# Designing a minibinder for a ribonuclease P protein

The target is the ribonuclease P protein component from a Clostridiales bacterium.

Target sequence: MKINTIRENHLFTRTYKKGKTSVQKPLVVYFLKDSRRSTGLRVGLTVNKKLGGAVERNRVRRILREAFRTIVLAYPELQQSGGLMIIVARSAAFGSQVKTQDMTVALKRALENLGLV

Starting binder sequence: DVERLRRLVEEFKKLLAEVIESGQDEALAQEALRVFKEIQDIIDKHPDDPDYQKLMDLVMRAFPAVIAGGDYEEPFRALQQESDDVLRLIEQ

Backbone model:
């Protein structure tokens, strides 16, 4: 499965400013619909360096990617949503008991609140 | 709108401080999001006004950083220290 990523800083800024937002305990999701994008959904995963050391941040990034992949496999139409999505880890994501399943549940709830799944 | 904008910005600063103090409490973050969107709605009516856009920049730097819990100190300080002067310019 290929995940089309956001690479441009101005697209991150635009999504933060204009996107719909859902806040969950371990993460926040920003989504900006863009019907002009023929390539479908583009996703940015963000883990701020102040939240933890490199090992912990890499673990949280891996958990986020696994959660996103799980949801896309269950809801393949999500890739066709046409827009920009930023998924940002919150401090609660760094708890030692937080597993991929916890992140997947939170991400699914956020996407349900945004009307994407 | 200008008087409401000042009240919203003051409420926003208070909510962000409470989010920080609570360790990014989810309910407080949700409340800060609602106020953020109200500020955004007002500012969006003035897309070419540089003072409104300056205020949006201050708010936009602070909000995502505080909600996530990282690198928020400088943008939050800037919001607290500069927003009143920007609001005075808007009120002229």
């Amino acid at each position: 499965m290929k995940i089309n990523t956001i690479r441009e800083n101005h697209l991150f800024t635009r999504t933060y400013k204009k996107g719909k937002t859902s806040v969950q305990k371990p993460l926040v999701v920003y989504f900006l619909k863009d019907s002009r994008r023929s390539t479908g959904l583009r996703v940015g995963l963000t883990v701020n360096k102040k939240l933890g050391g490199a090992v912990e941040r890499n673990r949280v990034r891996r958990i986020l990617r696994e959660a996103f992949r799980t949801i896309v496999l269950a809801y393949p139409e999500l890739q066709q949503s046409g827009g920009l999505m930023i998924i940002v880890a919150r401090s609660a994501a760094f708890g030692s008991q937080v597993k991929t399943q916890d992140m997947t549940v939170a991400l699914k709830r956020a996407l349900e609140n945004l009307g994407l799944v | 709108d200008v008087e409401r904008l000042r009240r919203l910005v003051e409420e926003f600063k208070k909510l962000l401080a409470e989010v920080i103090e609570s360790g990014q409490d989810e309910a407080l973050a949700q409340e800060a999001l609602r106020v953020f969107k109200e500020i955004q709605d007002i500012i969006d009516k003035h897309p070419d006004d540089p003072d409104y856009q300056k205020l949006m920049d201050l708010v936009m730097r602070a909000f995502p950083a505080v909600i996530a819990g990282g690198d928020y100190e400088e943008p939050f300080r800037a919001l607290q220290q500069e927003s009143d002067d920007v609001l005075r310019l808007i009120e002229q």

All structures here are modeled, so every effect on binding is a prediction rather than a measurement.

## Helix 2 and the target's K17 to T21 stretch

What does K37->Q do in the binder's second helix?

Result: The design outperforms the start in silico and becomes the baseline. The starting binder has no reliable docked position, whereas this one docks with Q37 grazing target T21. So light a contact explains little, though shedding a positive charge may help near a lysine-rich surface.

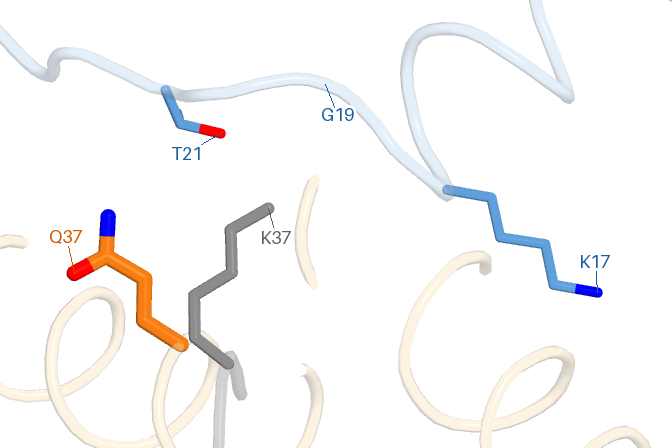
K37->Q near target K17, G19 and T21, with the old side chain gray, the new one orange and target residues blue, as in all the close-ups. In every panel, a dashed line is a polar contact in that particular model; a bond that most other predictions lack is treated as absent in the text.

How does Q40->I + M60->F fare, across helices 2 and 3?

Result: It underperforms the baseline by a wide margin in silico. Binder Q40 hydrogen bonds to the backbone of target K17, and M60 rests against target Y16 and K17. Isoleucine's side chain cannot make that bond, and phenylalanine is stiffer than methionine. Either could explain why the model no longer places the binder reliably.

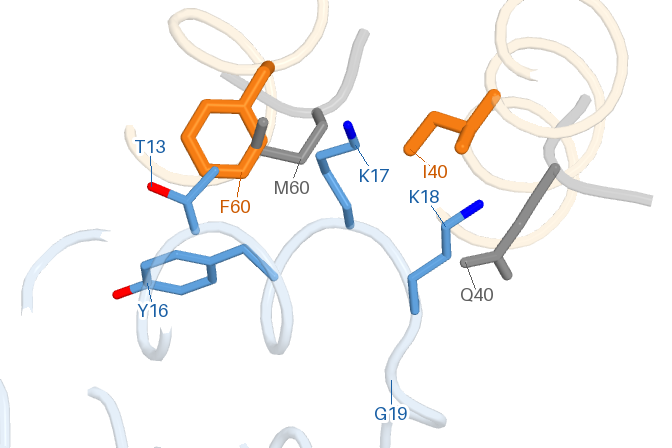
Q40->I + M60->F with target T13, Y16, K17, K18 and G19.

## Helix 3, helix 4 and the surrounding lysines

What happens with G70->A, in the loop after helix 3?

Result: A much weaker binder is expected. G70 only brushes target N48, K50 and L51, yet with alanine the docking becomes uncertain. The loop may need glycine's backbone freedom or lack room for a methyl group.

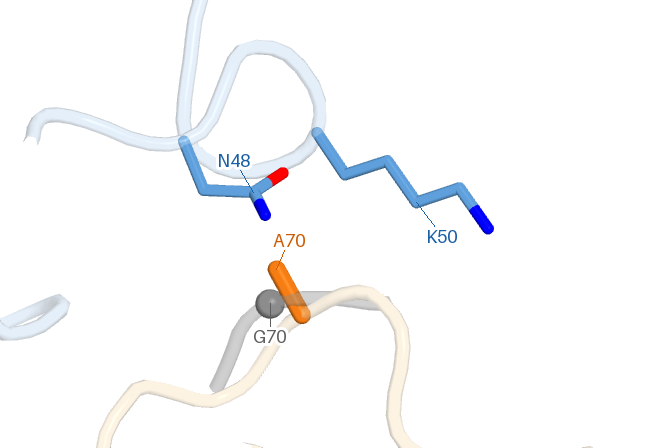
G70->A beside target N48 and K50.

Back on helix 2, what about Q40->M?

Result: This design underperforms in silico and has no dependable docked position. Methionine has roughly glutamine's reach but lacks its amide, which suggests that the hydrogen bond to the target's K17 backbone matters.

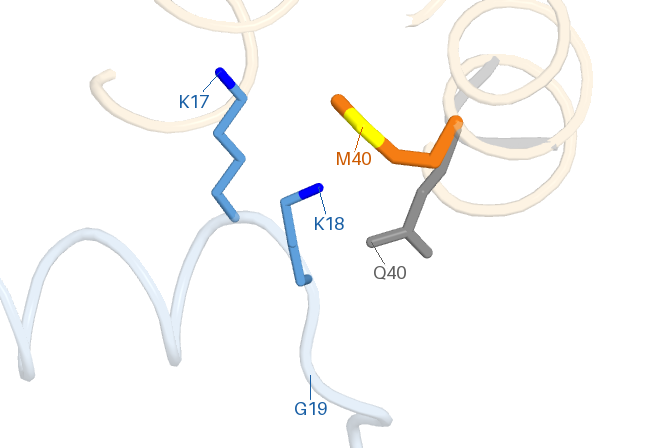
Q40->M laid onto the baseline's pose, with target K17, K18 and G19.

How does the binder respond to Q53->E on helix 3?

Result: It is expected to bind far more weakly. Q53 hydrogen bonds to target K17, and glutamate could in principle make that a salt bridge. Instead the model finds no convincing complex, which the contacts do not explain.

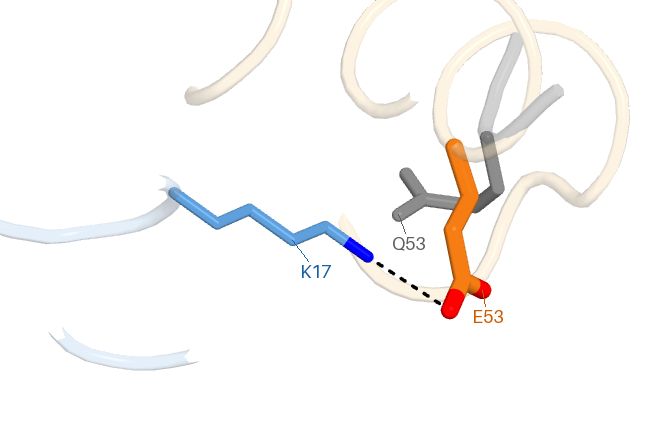
Q53->E next to target K17.

What does E73->Y do on helix 4?

Result: In silico, it underperforms heavily. E73 makes only glancing contact with target K50, but tyrosine leaves the docking unresolved. Losing a longer-range attraction to that lysine, or adding a bulky ring, could be responsible.

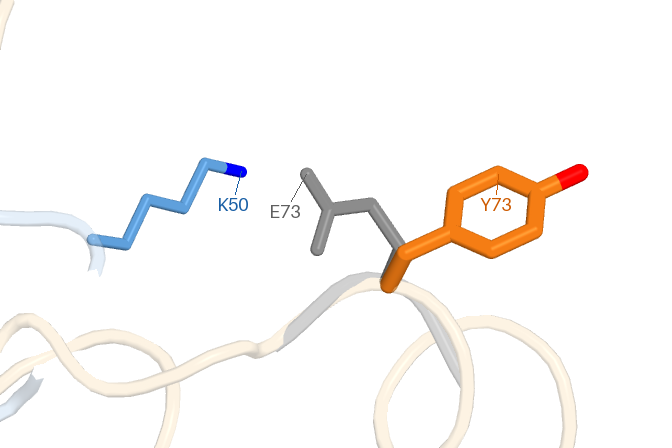
E73->Y laid onto the baseline's pose, near target K50.

## The target's R90, Y16 and Y30

What comes of E26->N + Q40->K, both on helix 2?

Result: The design is expected to be a much stronger binder, and both substitutions enter the baseline. N26 keeps E26's packing against target K25 and adds a hydrogen bond to target R90. K40 bonds to the target's backbone at G19 as well as K17, while binder Q53 loses its bond to K17. Lysine's long, amine-tipped side chain suits exposed backbone carbonyls, but neither substitution can be credited separately.

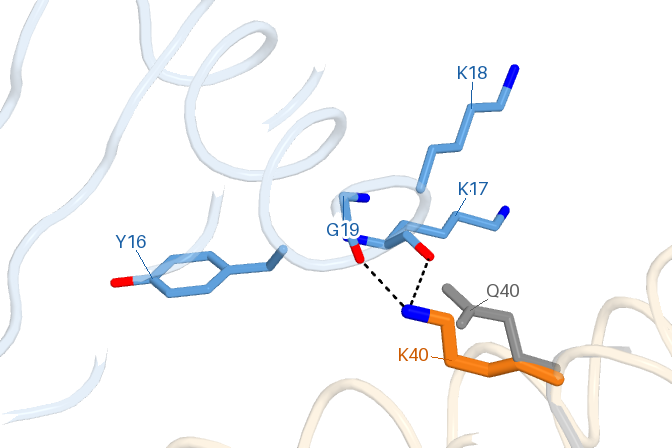
Q40->K with target Y16, K17, K18 and G19.

How does P64->V play out within helix 3?

Result: It outperforms the baseline in silico by a large margin and is carried forward. Both proline and valine pack against target Y16 and Y30, so the partners are unchanged. Valine restores the backbone NH that proline lacks, and may steady the helix while still fitting against the two rings.

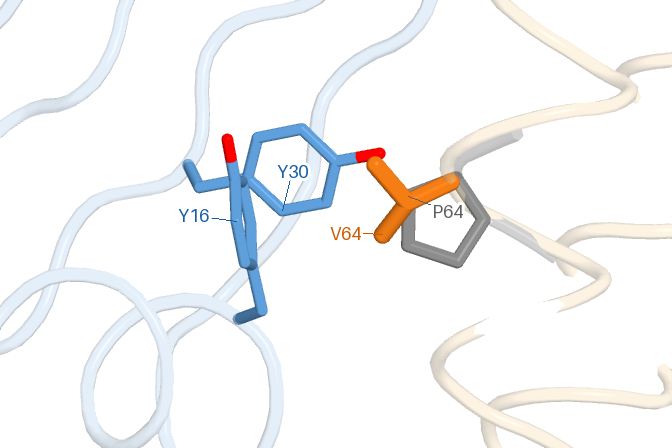
P64->V against target Y16 and Y30.

What about Q24->M + F36->L + Q53->E, spanning the loop before helix 2 and helices 2 and 3?

Result: Expect a far weaker binder. The backbone of binder Q24 hydrogen bonds to target R90, whereas M24 merely skims R90 and S91. L36 gives up F36's faint contact with target Y16 and T21. There are gains too: E53 turns a slight touch on target K17 into a salt bridge, and binder I67 now packs against target V28. The lost bond at position 24 is a plausible cost, though it is not isolated here.

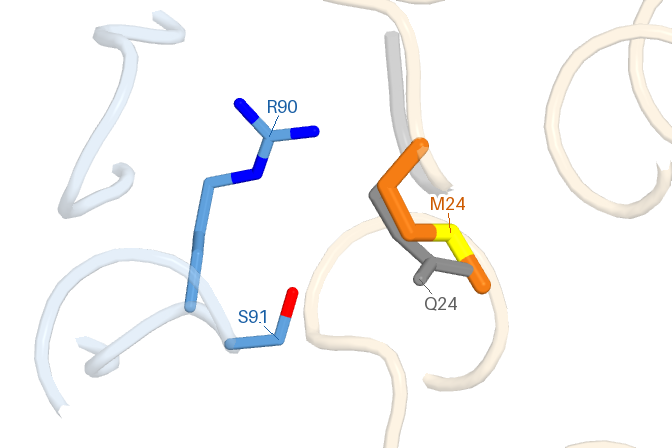
Q24->M near target R90 and S91.

What does N26->W + K40->S do to helix 2?

Result: The pair underperforms badly in silico, with no trustworthy docking. In the baseline, N26 hydrogen bonds to target R90 and K40 to the backbone of target G19. Tryptophan may be too bulky for the first job, and serine too short for the second.

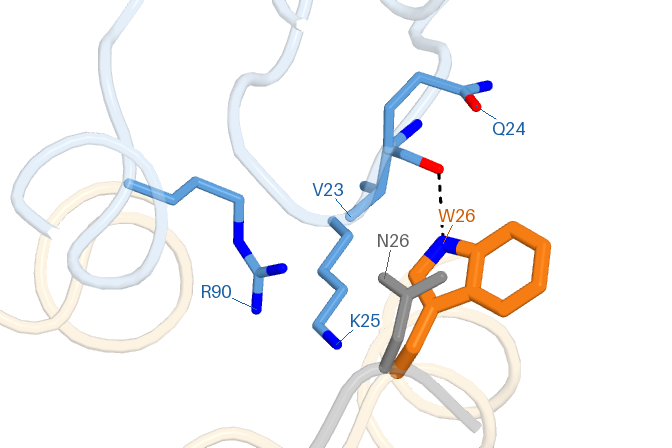
N26->W with target V23, Q24, K25 and R90.

And K40->L + F63->D + A68->I, on helices 2 and 3?

Result: Predicted binding is much weaker, and the binder has no settled position. Leucine cannot replace K40's side-chain bond to target G19. Aspartate puts a charge where F63 packs against target T21 and Y30. Isoleucine may crowd the close approach that lets A68 bond, backbone to backbone, with target S91. Any of these could contribute.

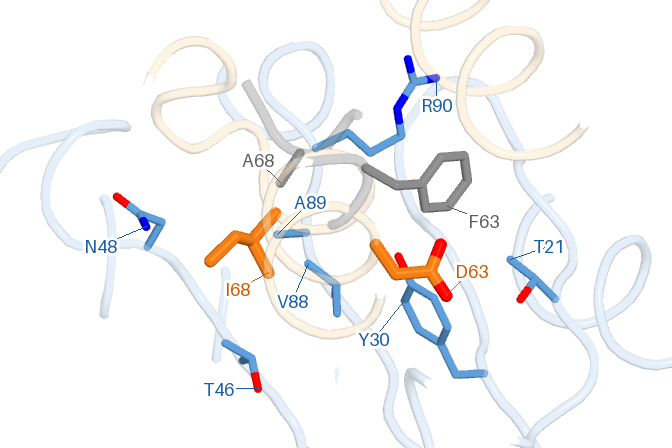
F63->D + A68->I laid onto the baseline's pose, with target T21, Y30, T46, N48, V88, A89 and R90.

## The loop before helix 2

What does Q24->R do on its own?

Result: It underperforms sharply in silico. As with methionine, the backbone hydrogen bond to target R90 disappears, leaving a faint touch on R90 and S91. Charge repulsion may play a part, but methionine is neutral, so poor fit is the more general inference.

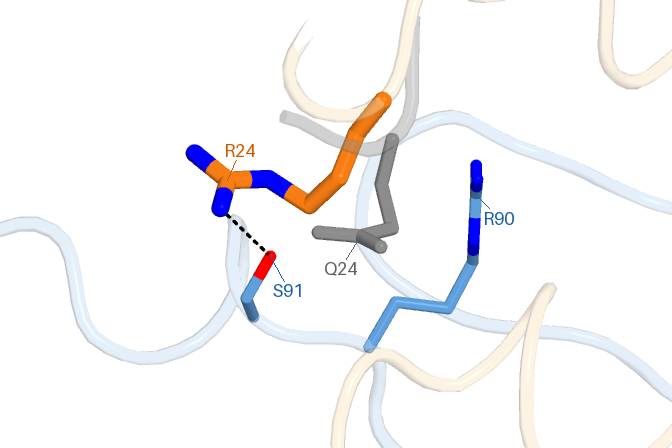
Q24->R beside target R90 and S91.

How does Q24->G + L33->A + Q53->E compare?

Result: This design is expected to be a stronger binder and becomes the baseline. G24 retains the backbone bond to target R90. On helix 2, A33 trades leucine's packing on target T21 for a light touch on V23, and on helix 3, E53 forms a salt bridge with target K17. Binder N26 and Q30 gain packing against target Q24 and V23 respectively, and K40 gains a bond to the backbone of target Y16.

Smaller side chains may let helix 2 settle closer, but the credit cannot be divided. Q53->E also appears in two designs that fare much worse, so its value remains uncertain.

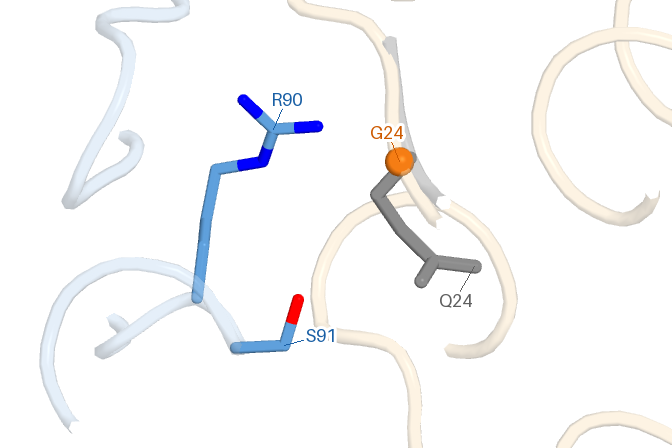
Q24->G near target R90 and S91.

## The faces of helices 2 and 3

What follows from Q30->E + F63->R + A68->F?

Result: The design falls far below the baseline in silico, and its docking is unreliable. Binder Q30 packs against target V23 and bonds to its backbone, but glutamate lacks the amide donor it may need for this. Arginine brings a charge to F63's spot on target T21 and Y30, and phenylalanine could obstruct A68's backbone pairing with target S91. These effects cannot be separated.

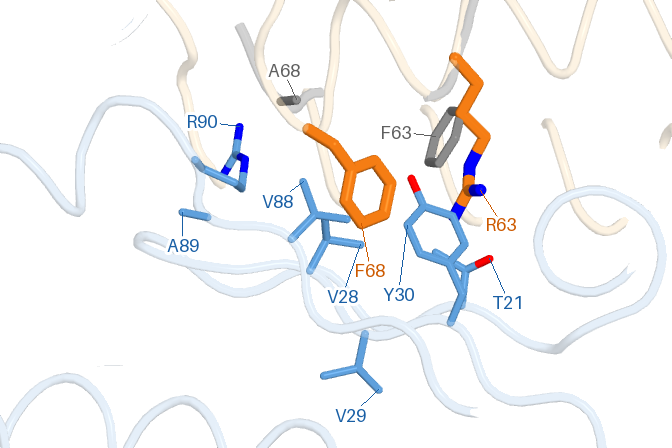
F63->R + A68->F laid onto the baseline's pose, with target T21, V28, V29, Y30, V88, A89 and R90.

How does K40->S + V64->W turn out?

Result: A much weaker binder is predicted. K40 packs against target K17 and bonds to the backbone of Y16 and G19, while S40 bonds only to the backbone of K17. W64 packs on and hydrogen bonds to target Y16 but loses valine's contact with Y30.

Binder A29, Q30 and A33 pick up contacts around target T21 and V23. Meanwhile, binder N26, D57 and D71 lose their polar links to target R90, K17 and N48 respectively. This suggests the whole binder shifts, sacrificing more than it gains.

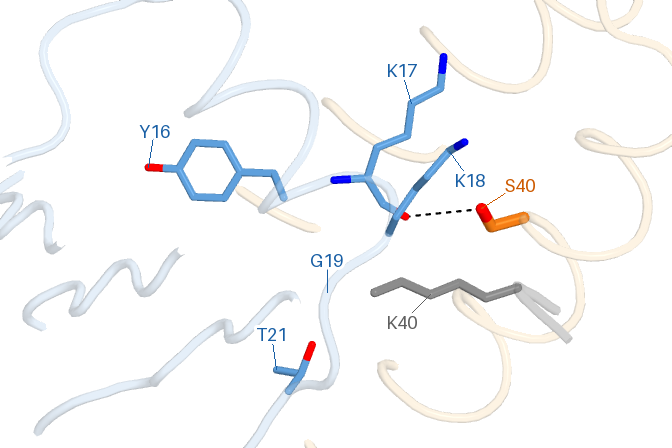
K40->S with target Y16, K17, K18, G19 and T21.

What is the effect of F36->M + V64->L?

Result: It underperforms the baseline in silico. M36 keeps F36's slight contact with target T21 but not Y16, and L64 packs against target Y16 and Y30 as valine does. Farther along, binder I67 loses its packing on target V28, and D71 its bond to target N48. The longer leucine may nudge helix 3 outward, though M36 could also contribute.

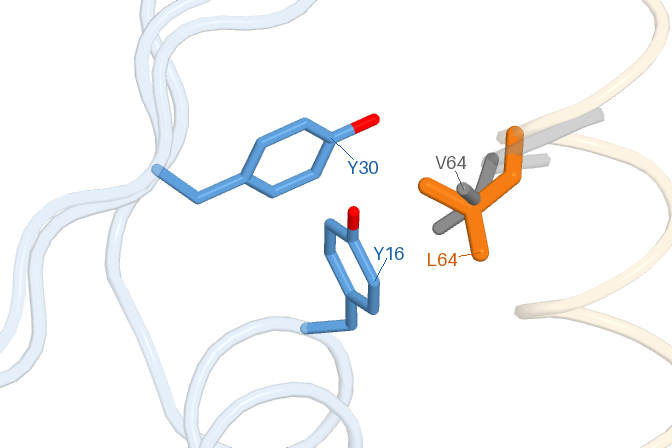
V64->L against target Y16 and Y30.

What about G24->F + D48->G + M60->K?

Result: The design is expected to bind much more weakly. F24 loses the backbone bond to target R90 and only grazes R90 and S91, echoing methionine and arginine. Position 48, in the loop after helix 2, has no lasting target contact either way. K60 still packs against target Y16 and K17, but places a positive charge beside that lysine. Binder N26 also loses its packing on target Q24, and D71 its bond to target N48.

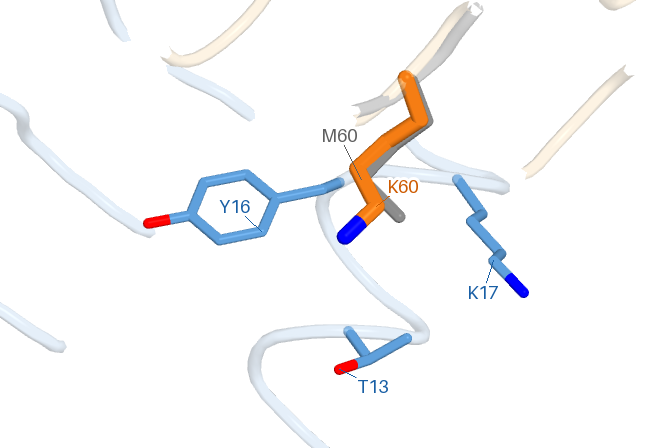
M60->K with target T13, Y16 and K17.

## The complete interface

The best design carries Q24->G + E26->N + L33->A + K37->Q + Q40->K + Q53->E + P64->V. It far outperforms the start in silico, and its interface is modeled with confidence.

Final binder sequence: DVERLRRLVEEFKKLLAEVIESGGDNALAQEAARVFQEIKDIIDKHPDDPDYEKLMDLVMRAFVAVIAGGDYEEPFRALQQESDDVLRLIEQ

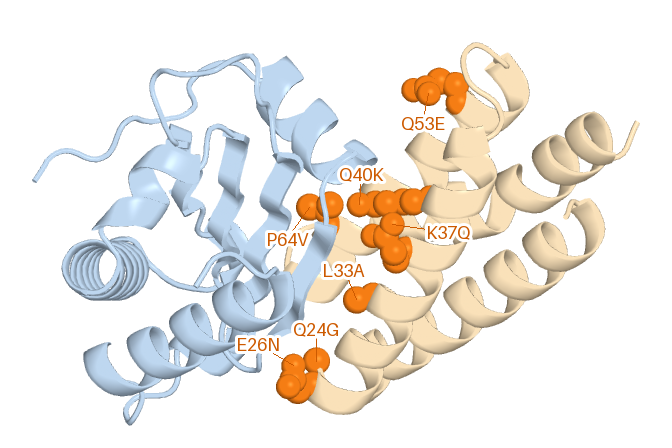
The final complex, with the target pale blue, the binder pale orange and side chains that differ from the start shown as orange spheres.

## What this target wants from a binder

The predictions favor a nonpolar face on binder helix 3. M60, F63, V64 and I67 together cover target Y16, T21, V23, V28 and Y30. Valine at 64 has the most direct support, and designs with larger residues there, or charges at 60 or 63, fare worse, though always alongside other substitutions.

Around this face, the models favor hydrogen bonds. Binder K40 reaches the target's backbone at Y16 and G19, Q30 bonds to the backbone of V23, and N26 engages K25 and R90. The binder's own backbone meets target R90 at G24 and I67, and S91 at A68, where small residues at 24 and 68 appear to suit the close approach.

Acidic side chains complete the predicted interface, with binder D44 pairing with target K18, E53 and D57 with K17, and D71 with K50. An added acid is no guarantee, as the mixed outcomes at 53 show.

The predictions argue against nonpolar residues or serine at 40, methionine, arginine or phenylalanine at 24, and bulk at 26 or 68. They also favor keeping G70 and E73, since even residues that scarcely meet the target can matter to the modeled complex.